Engineer: The binder, an antibody Fv, covers a helical surface of a bacterial DinB family protein, where acidic side chains flank a hydrophobic patch.
The target sequence is: MQTISASINPTFKTLIDELRDTCLETVKLINQMEIEHLTEDQMEEILGELSVSVMHLQMHAGFVKEEIDKED
The starting design is: VH: EVQLEESGPELVRPGTSVKISCKASGYTFTYYGMGWVKQRPGHGFEWIGDIYIYLGQTTNNEKFRGKAILTADTSSSTAYMQLSSLTSEDSAVYFCARVDISTYSMDYWGQGTSVTVSS VL: DIVLTQAAFSNPVTLGASASISCRSSKSLLRASGRTYLYWYLQKPGQSPQLLIYQVSNRQSGAPDRFSGSGSGTDFTLRISRVEAEDVGVYYCAQRRYLVSTFGGGTKLEIK

The predicted pose of the binder on its target:
């Protein structure tokens, strides 16, 4: 099994860590969106951050997939 | 090593367009963004916009709407900025800079392209 | 638009002394995520800018350890311990809000 070599690859490890961080940040923002009694300004700020976070999720997911596909 | 090489100086007439290139090497081009920054004496730096190469999406400074168009060619690892309807206020040095997507920092910069708009 | 304010000149310092450069934001830079997107760049005479500090206090790889950043909310400081002649240049703070960036006006470091 070649999982040790893949787990040591610095580029792949970095991209996986960044993807994890982006996923966690996105979930945090979704949870904040569901807080009751938010002001319009608070909701606008959360949605602005969520928009950026989702764009980064799209990119980081792509990077990780490309690195996985290189191992084929 | 990461390198960004911008195209050479431009002397152009008002009302025309210019296209500046930024050739990247030493890294995976699609895993980063490319930002563009304008510098004039006495005006500091103005951020023009970023292009996120993987998605082909841009984030632009509203002040440069209709002025600057950002594109990229992944096959040549080259980012481009086209400036249109040039006036004397567009005379400046223009930098490209690599954008680290995890920090949004501009971590490596090109040498700058001087654009001079003369009447 | 978020305006970053810097004094145009630092107080002159002697070589080997410490210097501080301030940056004040017109609006809090703390994001809902808990991150603060405030950066410091140095442009030495005749050179392209170089990144020194990202996200308030993180030193960029290759930046000397005598550079440090601090601050929160609207007030930020770059500190330079043991100033050297090669530190001469203009220091800019910059920020990102929803990926939109603005720069401070720059502070010229002067050595007396």
């Amino acid at each position: 099994m070649q999982t040790i070599s893949a787990s040591i690859n610095p580029t792949f490890k970095t991209l996986i860590d960044e993807l994890r961080d982006t996923c966690l940040e996105t979930v945090k923002l979704i949870n904040q969106m569901e807080i009751e009694h938010l002001t319009e300004d608070q909701m606008e700020e959360i949605l602005g951050e969520l928009s950026v976070s989702v764009m980064h999720l799209q990119m980081h997911a792509g990077f990780v997939k490309e690195e996985i596909d290189k191992e084929d | 090593e990461v390198q960004l090489e911008e195209s050479g100086p431009e002397l152009v007439r008002p009302g025309t367009s210019v296209k500046i290139s930024c050739k990247a090497s030493g890294y995976t081009f699609t895993y980063y963004g490319m930002g563009w920054v304008k510098q004039r004496p006495g005006h500091g730096f103005e951020w023009i916009g970023d292009i996120y190469i993987y998605l082909g999406q841009t984030t632009n400074n509203e002040k440069f709407r209709g002025k600057a168009i950002l594109t990229a060619d992944t096959s040549s690892s080259t980012a481009y900025m086209q400036l249109s309807s040039l006036t004397s206020e567009d005379s400046a040095v223009y930098f490209c800079a690599r954008v680290d997507i995890s920090t949004y920092s501009m971590d490596y910069w090109g040498q700058g392209t001087s654009v001079t708009v003369s009447s | 638009d978020i305006v970053l304010t810097q004094a145009a000149f630092s107080n002159p310092v002697t070589l080997g002394a410490s210097a501080s450069i301030s940056c004040r934001s017109s609006k809090s830079l703390l994001r809902a995520s808990g991150r603060t997107y405030l950066y410091w760049y140095l442009q030495k005479p005749g050179q392209s800018p170089q990144l020194l500090i990202y996200q308030v206090s993180n030193r960029q790889s290759g930046a000397p350890d005598r550079f440090s950043g601090s601050g929160s909310g609207t007030d930020f400081t770059l500190r330079i311990s043991r100033v050297e002649a090669e530190d001469v240049g203009v220091y800019y703070c910059a920020q990102r809000r929803y990926l939109v960036s603005t720069f401070g006006g720059g502070t010229k470091l002067e050595i007396k």
How does it sit?

Analyst: All structures and binding effects here are model predictions, not measurements. Numbering is sequential along each chain; I label binder residues heavy or light, and the rest are the target's. Heavy Tyr31, Tyr52, Tyr54, Leu55 and Ile101 surround the patch around Met59 and Phe63. Light CDR-L1 faces Glu25 and Glu49, and CDR-L3 reaches Val52.

Engineer: How does light p.Leu99Ile affect the bound state?

Analyst: It is predicted to be destabilised. Both isomers lie against Val52 and Met55, so the contacts don't explain it; isoleucine's earlier branch may fit less comfortably.

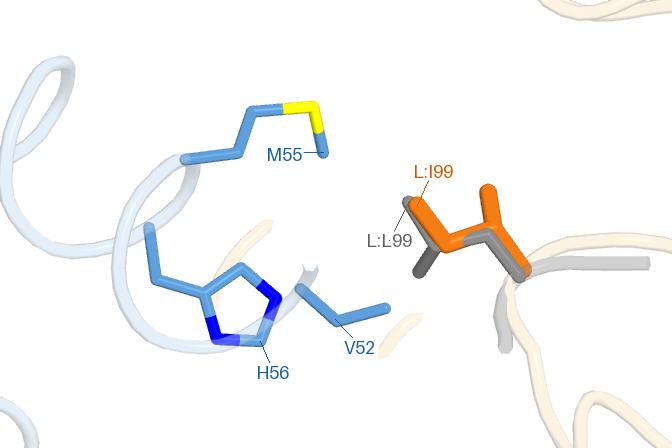
Light p.Leu99Ile beside Val52 and Met55, with the old side chain gray, the new one orange and target residues blue. Each close-up shows one of several predicted models, with close polar atoms joined by dashes; some don't hold up in repeat predictions, and the text doesn't count them.

Engineer: Is heavy p.Tyr54Ala with light p.Arg31Thr and p.Tyr98Gly a stronger or weaker binder?

Analyst: Weaker, in the model. Heavy Ala54 keeps Phe63 but loses Gly62, light Thr31 cannot form the Glu49 salt bridge, and light Gly98 lets go of Glu45, Gly48 and Glu49. Shrinking these side chains probably leaves too little surface buried.

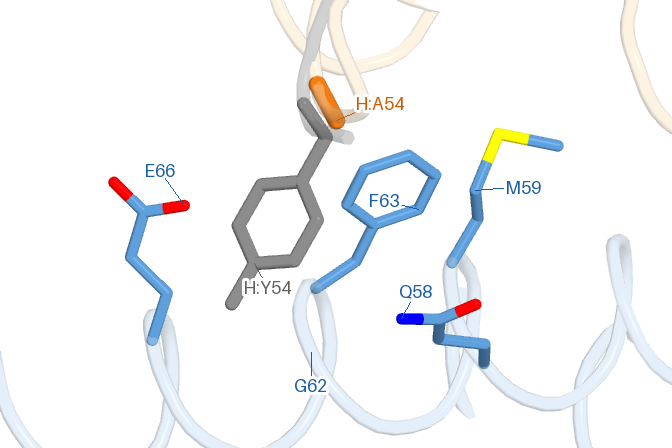
Heavy p.Tyr54Ala near Gly62 and Phe63.

Engineer: Where do heavy p.Tyr31His, p.Tyr54Gln and p.Tyr104Leu together stand against the parent sequence?

Analyst: Behind it in predicted binding. Heavy His31 loses Leu15 and Glu67, hydrogen bonding to Glu66 instead. Heavy Gln54 loses Gly62, and heavy Leu104 only grazes His56, where tyrosine makes a hydrogen bond. Any of these could contribute.

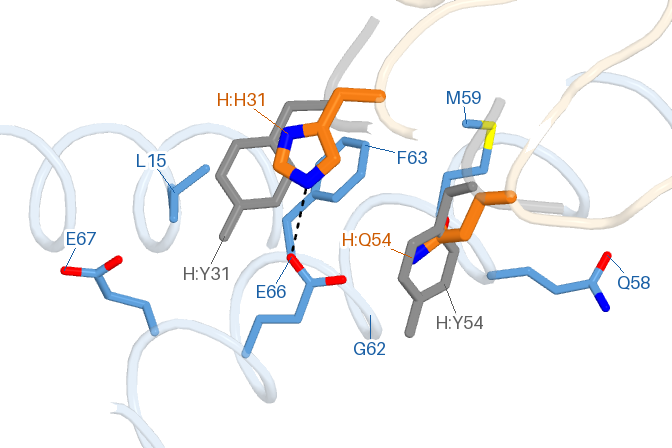
Heavy p.Tyr31His and p.Tyr54Gln around Leu15, Phe63 and Glu67.

Engineer: Do heavy p.Tyr31Gln and p.Tyr52Asp with light p.Ser33Thr and p.Leu99Tyr weaken binding?

Analyst: Yes, greatly, by prediction. The mutant cannot be placed reliably, so its contacts are unknown. Polar groups replacing the rings against Phe63 and Met59 are plausible causes.

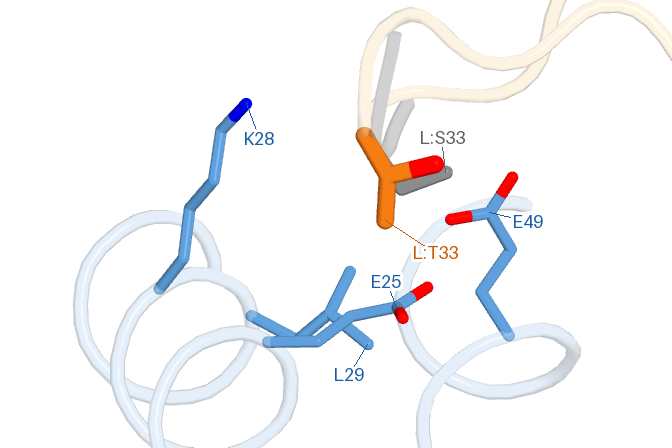
Light p.Ser33Thr overlaid on the parent sequence's pose, near Glu25 and Lys28.

Engineer: What does heavy p.Tyr104Met do to the complex?

Analyst: The model has it stabilised. This CDR-H3 residue gives up its hydrogen bond to His56 but still rests against it, while heavy Leu55 gains Met55 and light Tyr98 gains Val52. Flexible methionine may let its neighbours settle closer. This becomes the parent sequence.

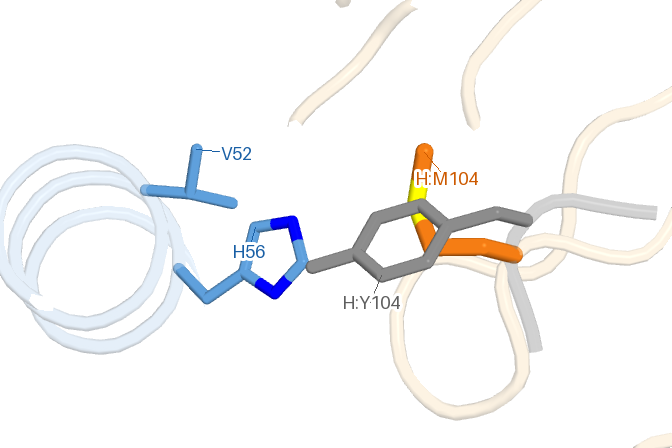
Heavy p.Tyr104Met beside Val52 and His56.

Engineer: Stronger or weaker with heavy p.Thr30Val, p.Tyr31Asp and p.Asp100Gln?

Analyst: Much weaker, as modelled. Heavy Gln100 removes a like charge near Glu18, but heavy Asp31 introduces one near Glu66 and abandons Leu15, Phe63 and Glu67. Heavy Val30 hardly engages. The pose shifts, and light Arg35 loses its Glu25 salt bridge, though light Arg31 gains one. I suspect the ring-to-acid swap most.

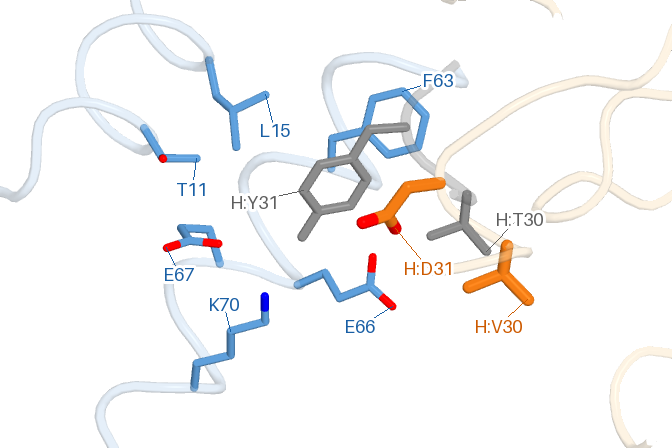
Heavy p.Tyr31Asp and p.Thr30Val near Phe63, Glu66 and Glu67.

Engineer: Where does light p.Ala32Leu place the design?

Analyst: Level in predicted binding, so it isn't kept. Leucine reaches Leu29, Glu45 and Ile46, but the backbone hydrogen bond to Gln32 goes, as does light Arg97's salt bridge with Glu45. Gains and losses may cancel.

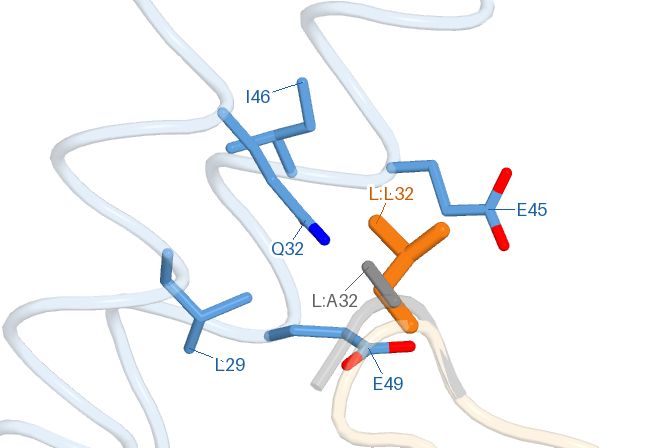
Light p.Ala32Leu among Leu29, Glu45 and Ile46.

Engineer: Is binding weakened by heavy p.Thr28Ile and p.Gln57Lys with light p.Arg31Thr and p.Ala32Leu?

Analyst: No, it is predicted to strengthen. Light Leu32 nestles against Leu29 and Ile46, now keeping its backbone bonds to Gln32 and Glu49. Light Thr31 surrenders the Glu49 salt bridge, and light Arg97 picks it up. Heavy Ile28 brushes Glu67 and Lys70, and heavy Lys57 stays on Met55. The leucine alone is neutral, so credit goes to the combination, our new parent sequence.

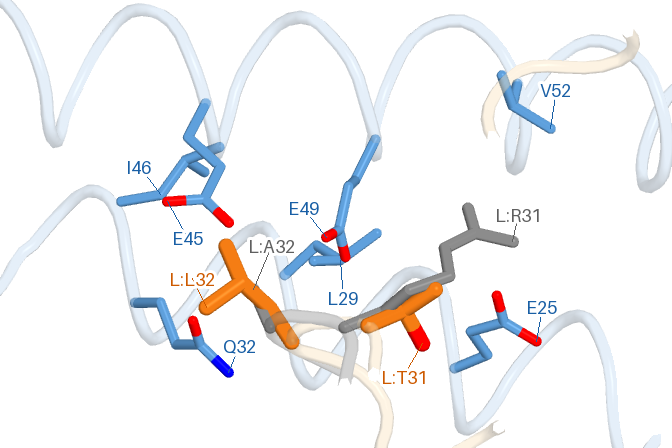
Light p.Ala32Leu and p.Arg31Thr near Leu29, Ile46 and Glu49.

Engineer: How does the bound state respond to heavy p.Tyr52Trp with light p.Thr31Arg, p.Ser33Lys and p.Tyr98Pro?

Analyst: It is computed to be strongly destabilised. Light Arg31 and Lys33 form salt bridges with Glu49 and Glu25, but light Leu32, Arg97 and Pro98 lose interactions with Glu49. Heavy Trp52 keeps Met55 and Met59. The added charges may disrupt the arrangement around Glu49, or proline may distort CDR-L3.

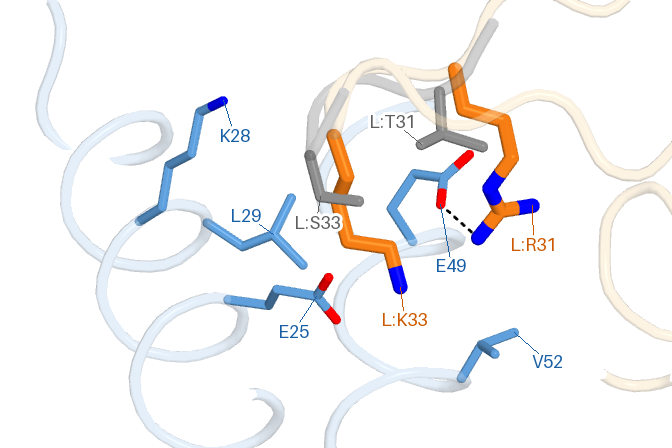
Light p.Ser33Lys and p.Thr31Arg facing Glu25 and Glu49.

Engineer: Does heavy p.Tyr31Glu with light p.Thr31His and p.Leu32Arg bind more strongly or more weakly?

Analyst: Far more weakly, the model suggests, with no dependable placement to inspect. An acid replacing heavy Tyr31 would face Glu66 and Glu67, so repulsion is plausible, though the light mutations could contribute.

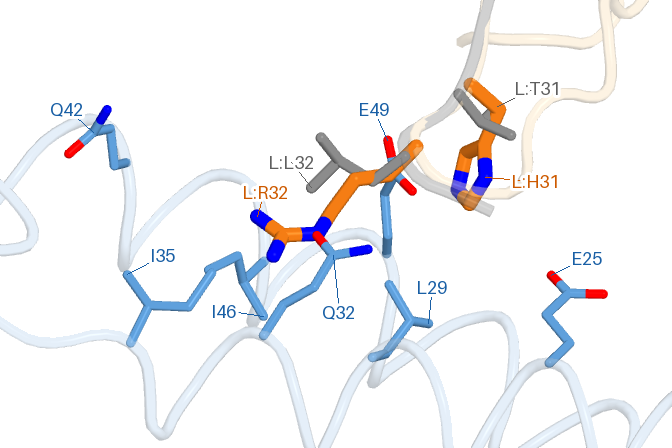
Light p.Leu32Arg and p.Thr31His overlaid on the parent sequence's pose, near Ile46 and Glu49.

Engineer: How do heavy p.Lys57Tyr and p.Ile101Asn with light p.Leu32Tyr compare?

Analyst: About level, by prediction, and the parent sequence stays. Heavy Tyr57 keeps Met55. Heavy Asn101 loses Phe63 but gains a backbone hydrogen bond with His60, and light Tyr32 trades Leu29 for contact with Gln32. New hydrogen bonds from light Ser33 and Tyr98 may offset the lost hydrophobic contact.

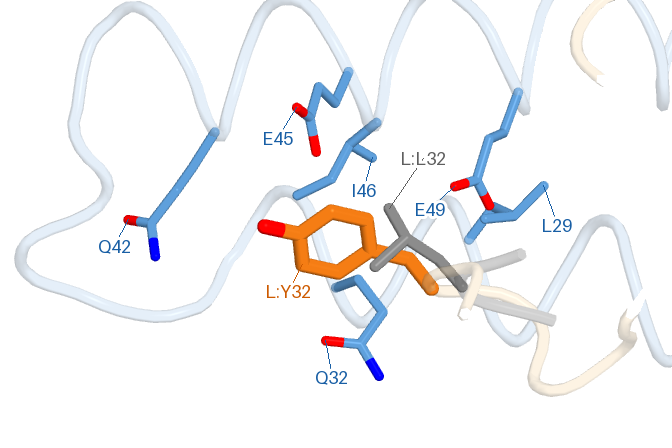
Light p.Leu32Tyr near Gln32, Ile46 and Glu49.

Engineer: Do heavy p.Tyr54Trp and light p.Thr31Asp, p.Arg35Gln and p.Tyr37Ser cost binding?

Analyst: Yes, they are expected to. Heavy Trp54 extends to Gln58 and Met59, but light Asp31 puts negative charge near Glu25 and Glu49, and light Gln35 drops the Glu25 salt bridge. Light position 37 stays clear of the target. Poorer electrostatics may outweigh the larger ring's reach.

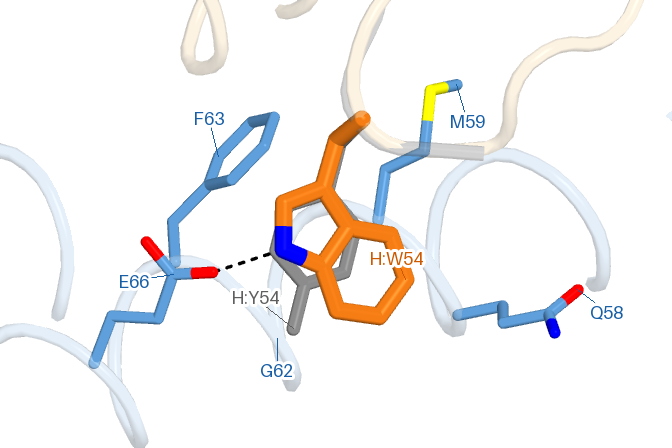
Heavy p.Tyr54Trp over Gln58, Met59, Gly62 and Phe63.

Engineer: What is the impact on the complex of heavy p.Thr30Tyr and p.Ser102Thr with light p.Ser33Gly?

Analyst: Predicted destabilisation. Heavy Tyr30 gains Glu66 and heavy Thr102 stays on Glu18, but light Gly33 leaves Glu25 and Lys28 for a backbone bond to Glu49. Glycine may leave a gap and loosen the loop.

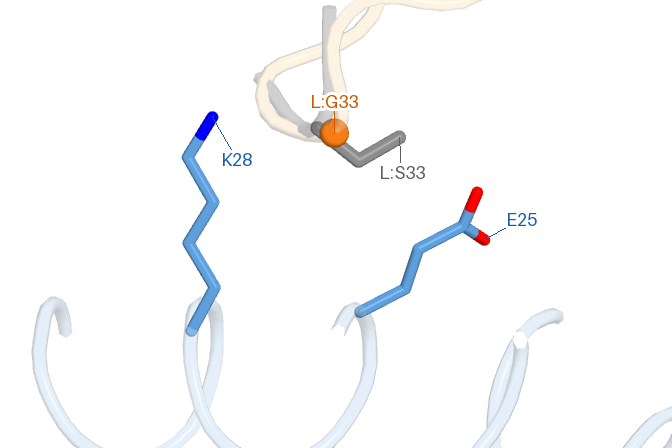
Light p.Ser33Gly beside Glu25 and Lys28.

Engineer: Is heavy p.Tyr31Trp with light p.Leu32Gln and p.Gly34Pro stronger or weaker?

Analyst: Much weaker, as computed. Heavy Trp31 keeps Leu15 and Phe63 but loses Glu67. Light Gln32 adds hydrogen bonding yet leaves Glu45 and Ile46, and light Arg97's Glu49 salt bridge disappears. Light Pro34 makes no lasting contact and may force a bend where glycine is flexible.

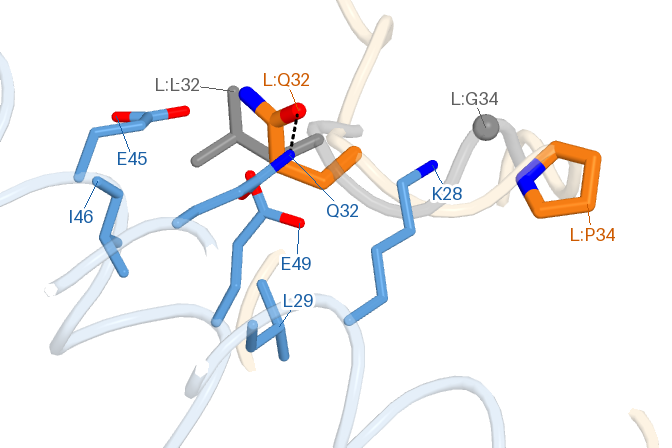
Light p.Leu32Gln and p.Gly34Pro near Lys28, Leu29 and Ile46.

Engineer: Where do light p.Ser33Thr, p.Arg35Lys and p.Tyr98Leu leave us?

Analyst: Ahead in predicted binding. Light Thr33 hydrogen bonds to Glu25 and lies against Lys28 and Leu29, probably helped by its extra methyl. Light Lys35 bridges Asp21 as well as Glu25, while light Leu98 keeps Glu49 and loses Gly48. None is isolated, and all enter the parent sequence.

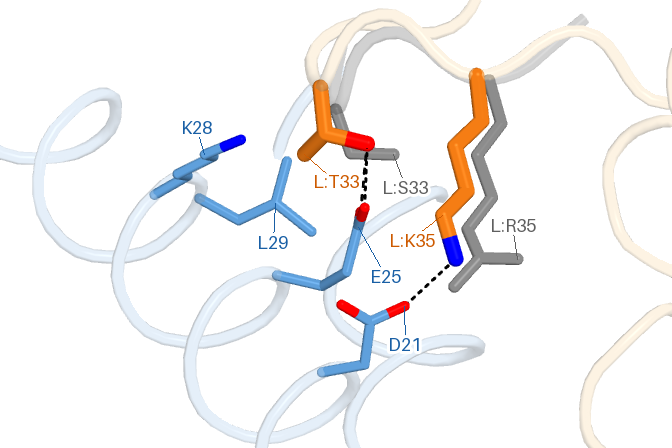
Light p.Ser33Thr and p.Arg35Lys beside Asp21, Glu25, Lys28 and Leu29.

Engineer: Does light p.Leu32Arg alone weaken binding?

Analyst: No, predicted binding looks unaffected, and leucine stays. Arginine loses Leu29 but keeps Ile46 and the backbone bonds, adding a Glu45 salt bridge. That tolerance suggests it isn't the main problem in the earlier mutant with heavy p.Tyr31Glu.

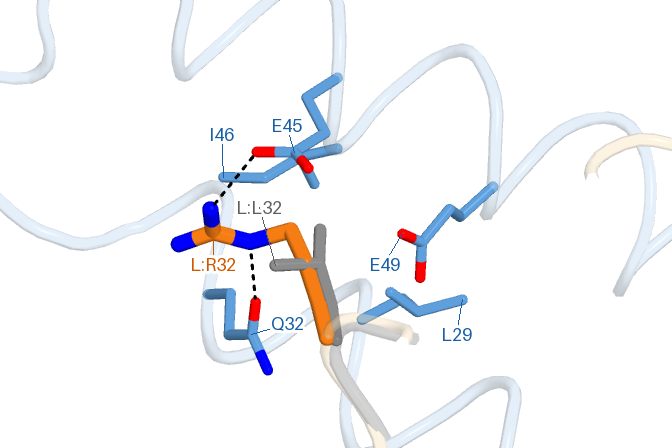
Light p.Leu32Arg near Gln32, Glu45 and Ile46.

Engineer: How would you characterise the bound state with heavy p.Ile28Met?

Analyst: Essentially unaltered in the model, so isoleucine remains. Isoleucine skims Glu67 and Lys70, and methionine only Lys70, as suits a peripheral position.

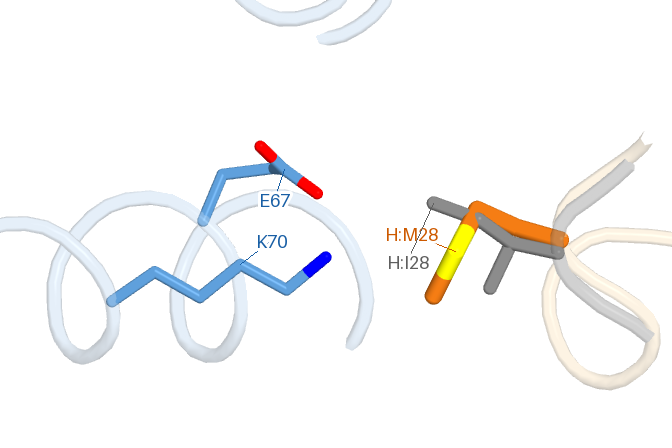
Heavy p.Ile28Met near Glu67 and Lys70.

Engineer: Does heavy p.Tyr54Arg with light p.Thr31Ile, p.Leu32Tyr and p.Lys35Gly make a stronger or weaker binder?

Analyst: Far weaker, by prediction. Heavy Arg54 gains a Glu66 salt bridge and light Ile31 meets Glu49, but light Tyr32 loses Leu29, Gln32 and Glu45. Light Gly35 forfeits Asp21 and Glu25, and light Thr33's hydrogen bond goes too. Losing that hold on the acidic edge is a likely contributor.

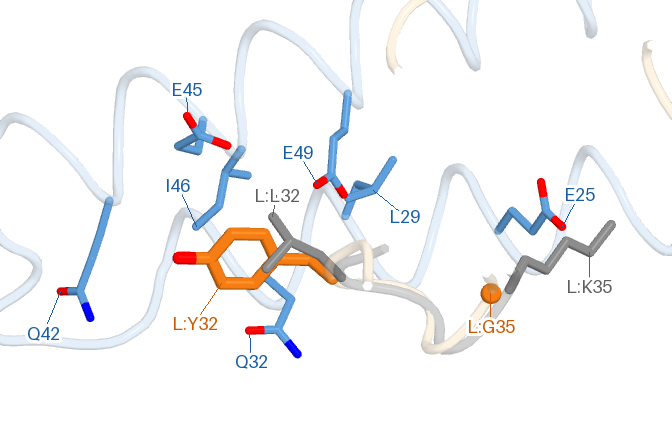
Light p.Leu32Tyr and p.Lys35Gly near Glu25, Leu29 and Glu49.

Engineer: Which design comes out best overall?

Analyst: The one carrying heavy p.Thr28Ile, p.Gln57Lys and p.Tyr104Met with light p.Arg31Thr, p.Ala32Leu, p.Ser33Thr, p.Arg35Lys and p.Tyr98Leu. Its predicted binding far exceeds the starting design's, with a confidently modelled interface.
Its sequence is: VH: EVQLEESGPELVRPGTSVKISCKASGYIFTYYGMGWVKQRPGHGFEWIGDIYIYLGKTTNNEKFRGKAILTADTSSSTAYMQLSSLTSEDSAVYFCARVDISTMSMDYWGQGTSVTVSS VL: DIVLTQAAFSNPVTLGASASISCRSSKSLLTLTGKTYLYWYLQKPGQSPQLLIYQVSNRQSGAPDRFSGSGSGTDFTLRISRVEAEDVGVYYCAQRRLLVSTFGGGTKLEIK

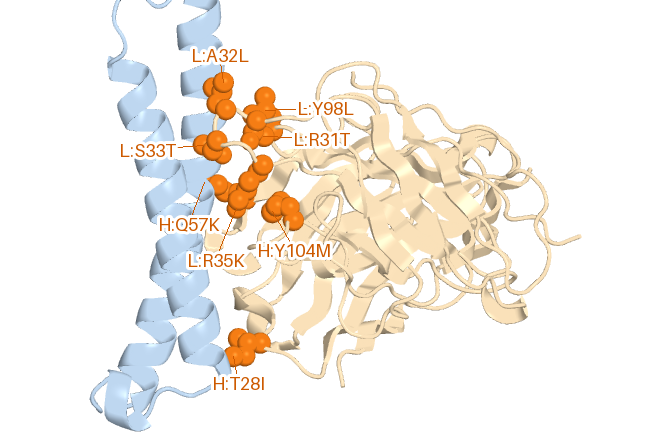
The whole final complex, with the target pale blue, the binder pale orange and side chains that differ from the start as orange spheres.

Engineer: What does this target want from a binder?

Analyst: On the hydrophobic patch, the predictions favor tyrosines at heavy 31, 52 and 54, covering Leu15, Met55, Met59 and Phe63, with heavy Tyr31 also hydrogen bonding to Glu67. Every mutant replacing one fares worse, though always alongside other mutations. Single mutations support methionine over tyrosine at heavy 104, against His56, and leucine over isoleucine at light 99, against Val52 and Met55.

On the acidic side, they favor light Thr33 hydrogen bonding to Glu25, light Lys35 bridging Asp21 and Glu25, and light Arg97 pairing with Glu45 and Glu49. Light 32 accepts leucine or arginine reaching Ile46, with its backbone bonded to Gln32 and Glu49.

They disfavor mutants with acids at heavy 31 or light 31, or with glycine or proline introduced into the contacting light loops. An added salt bridge is no guarantee of better predicted binding when neighbouring contacts are lost.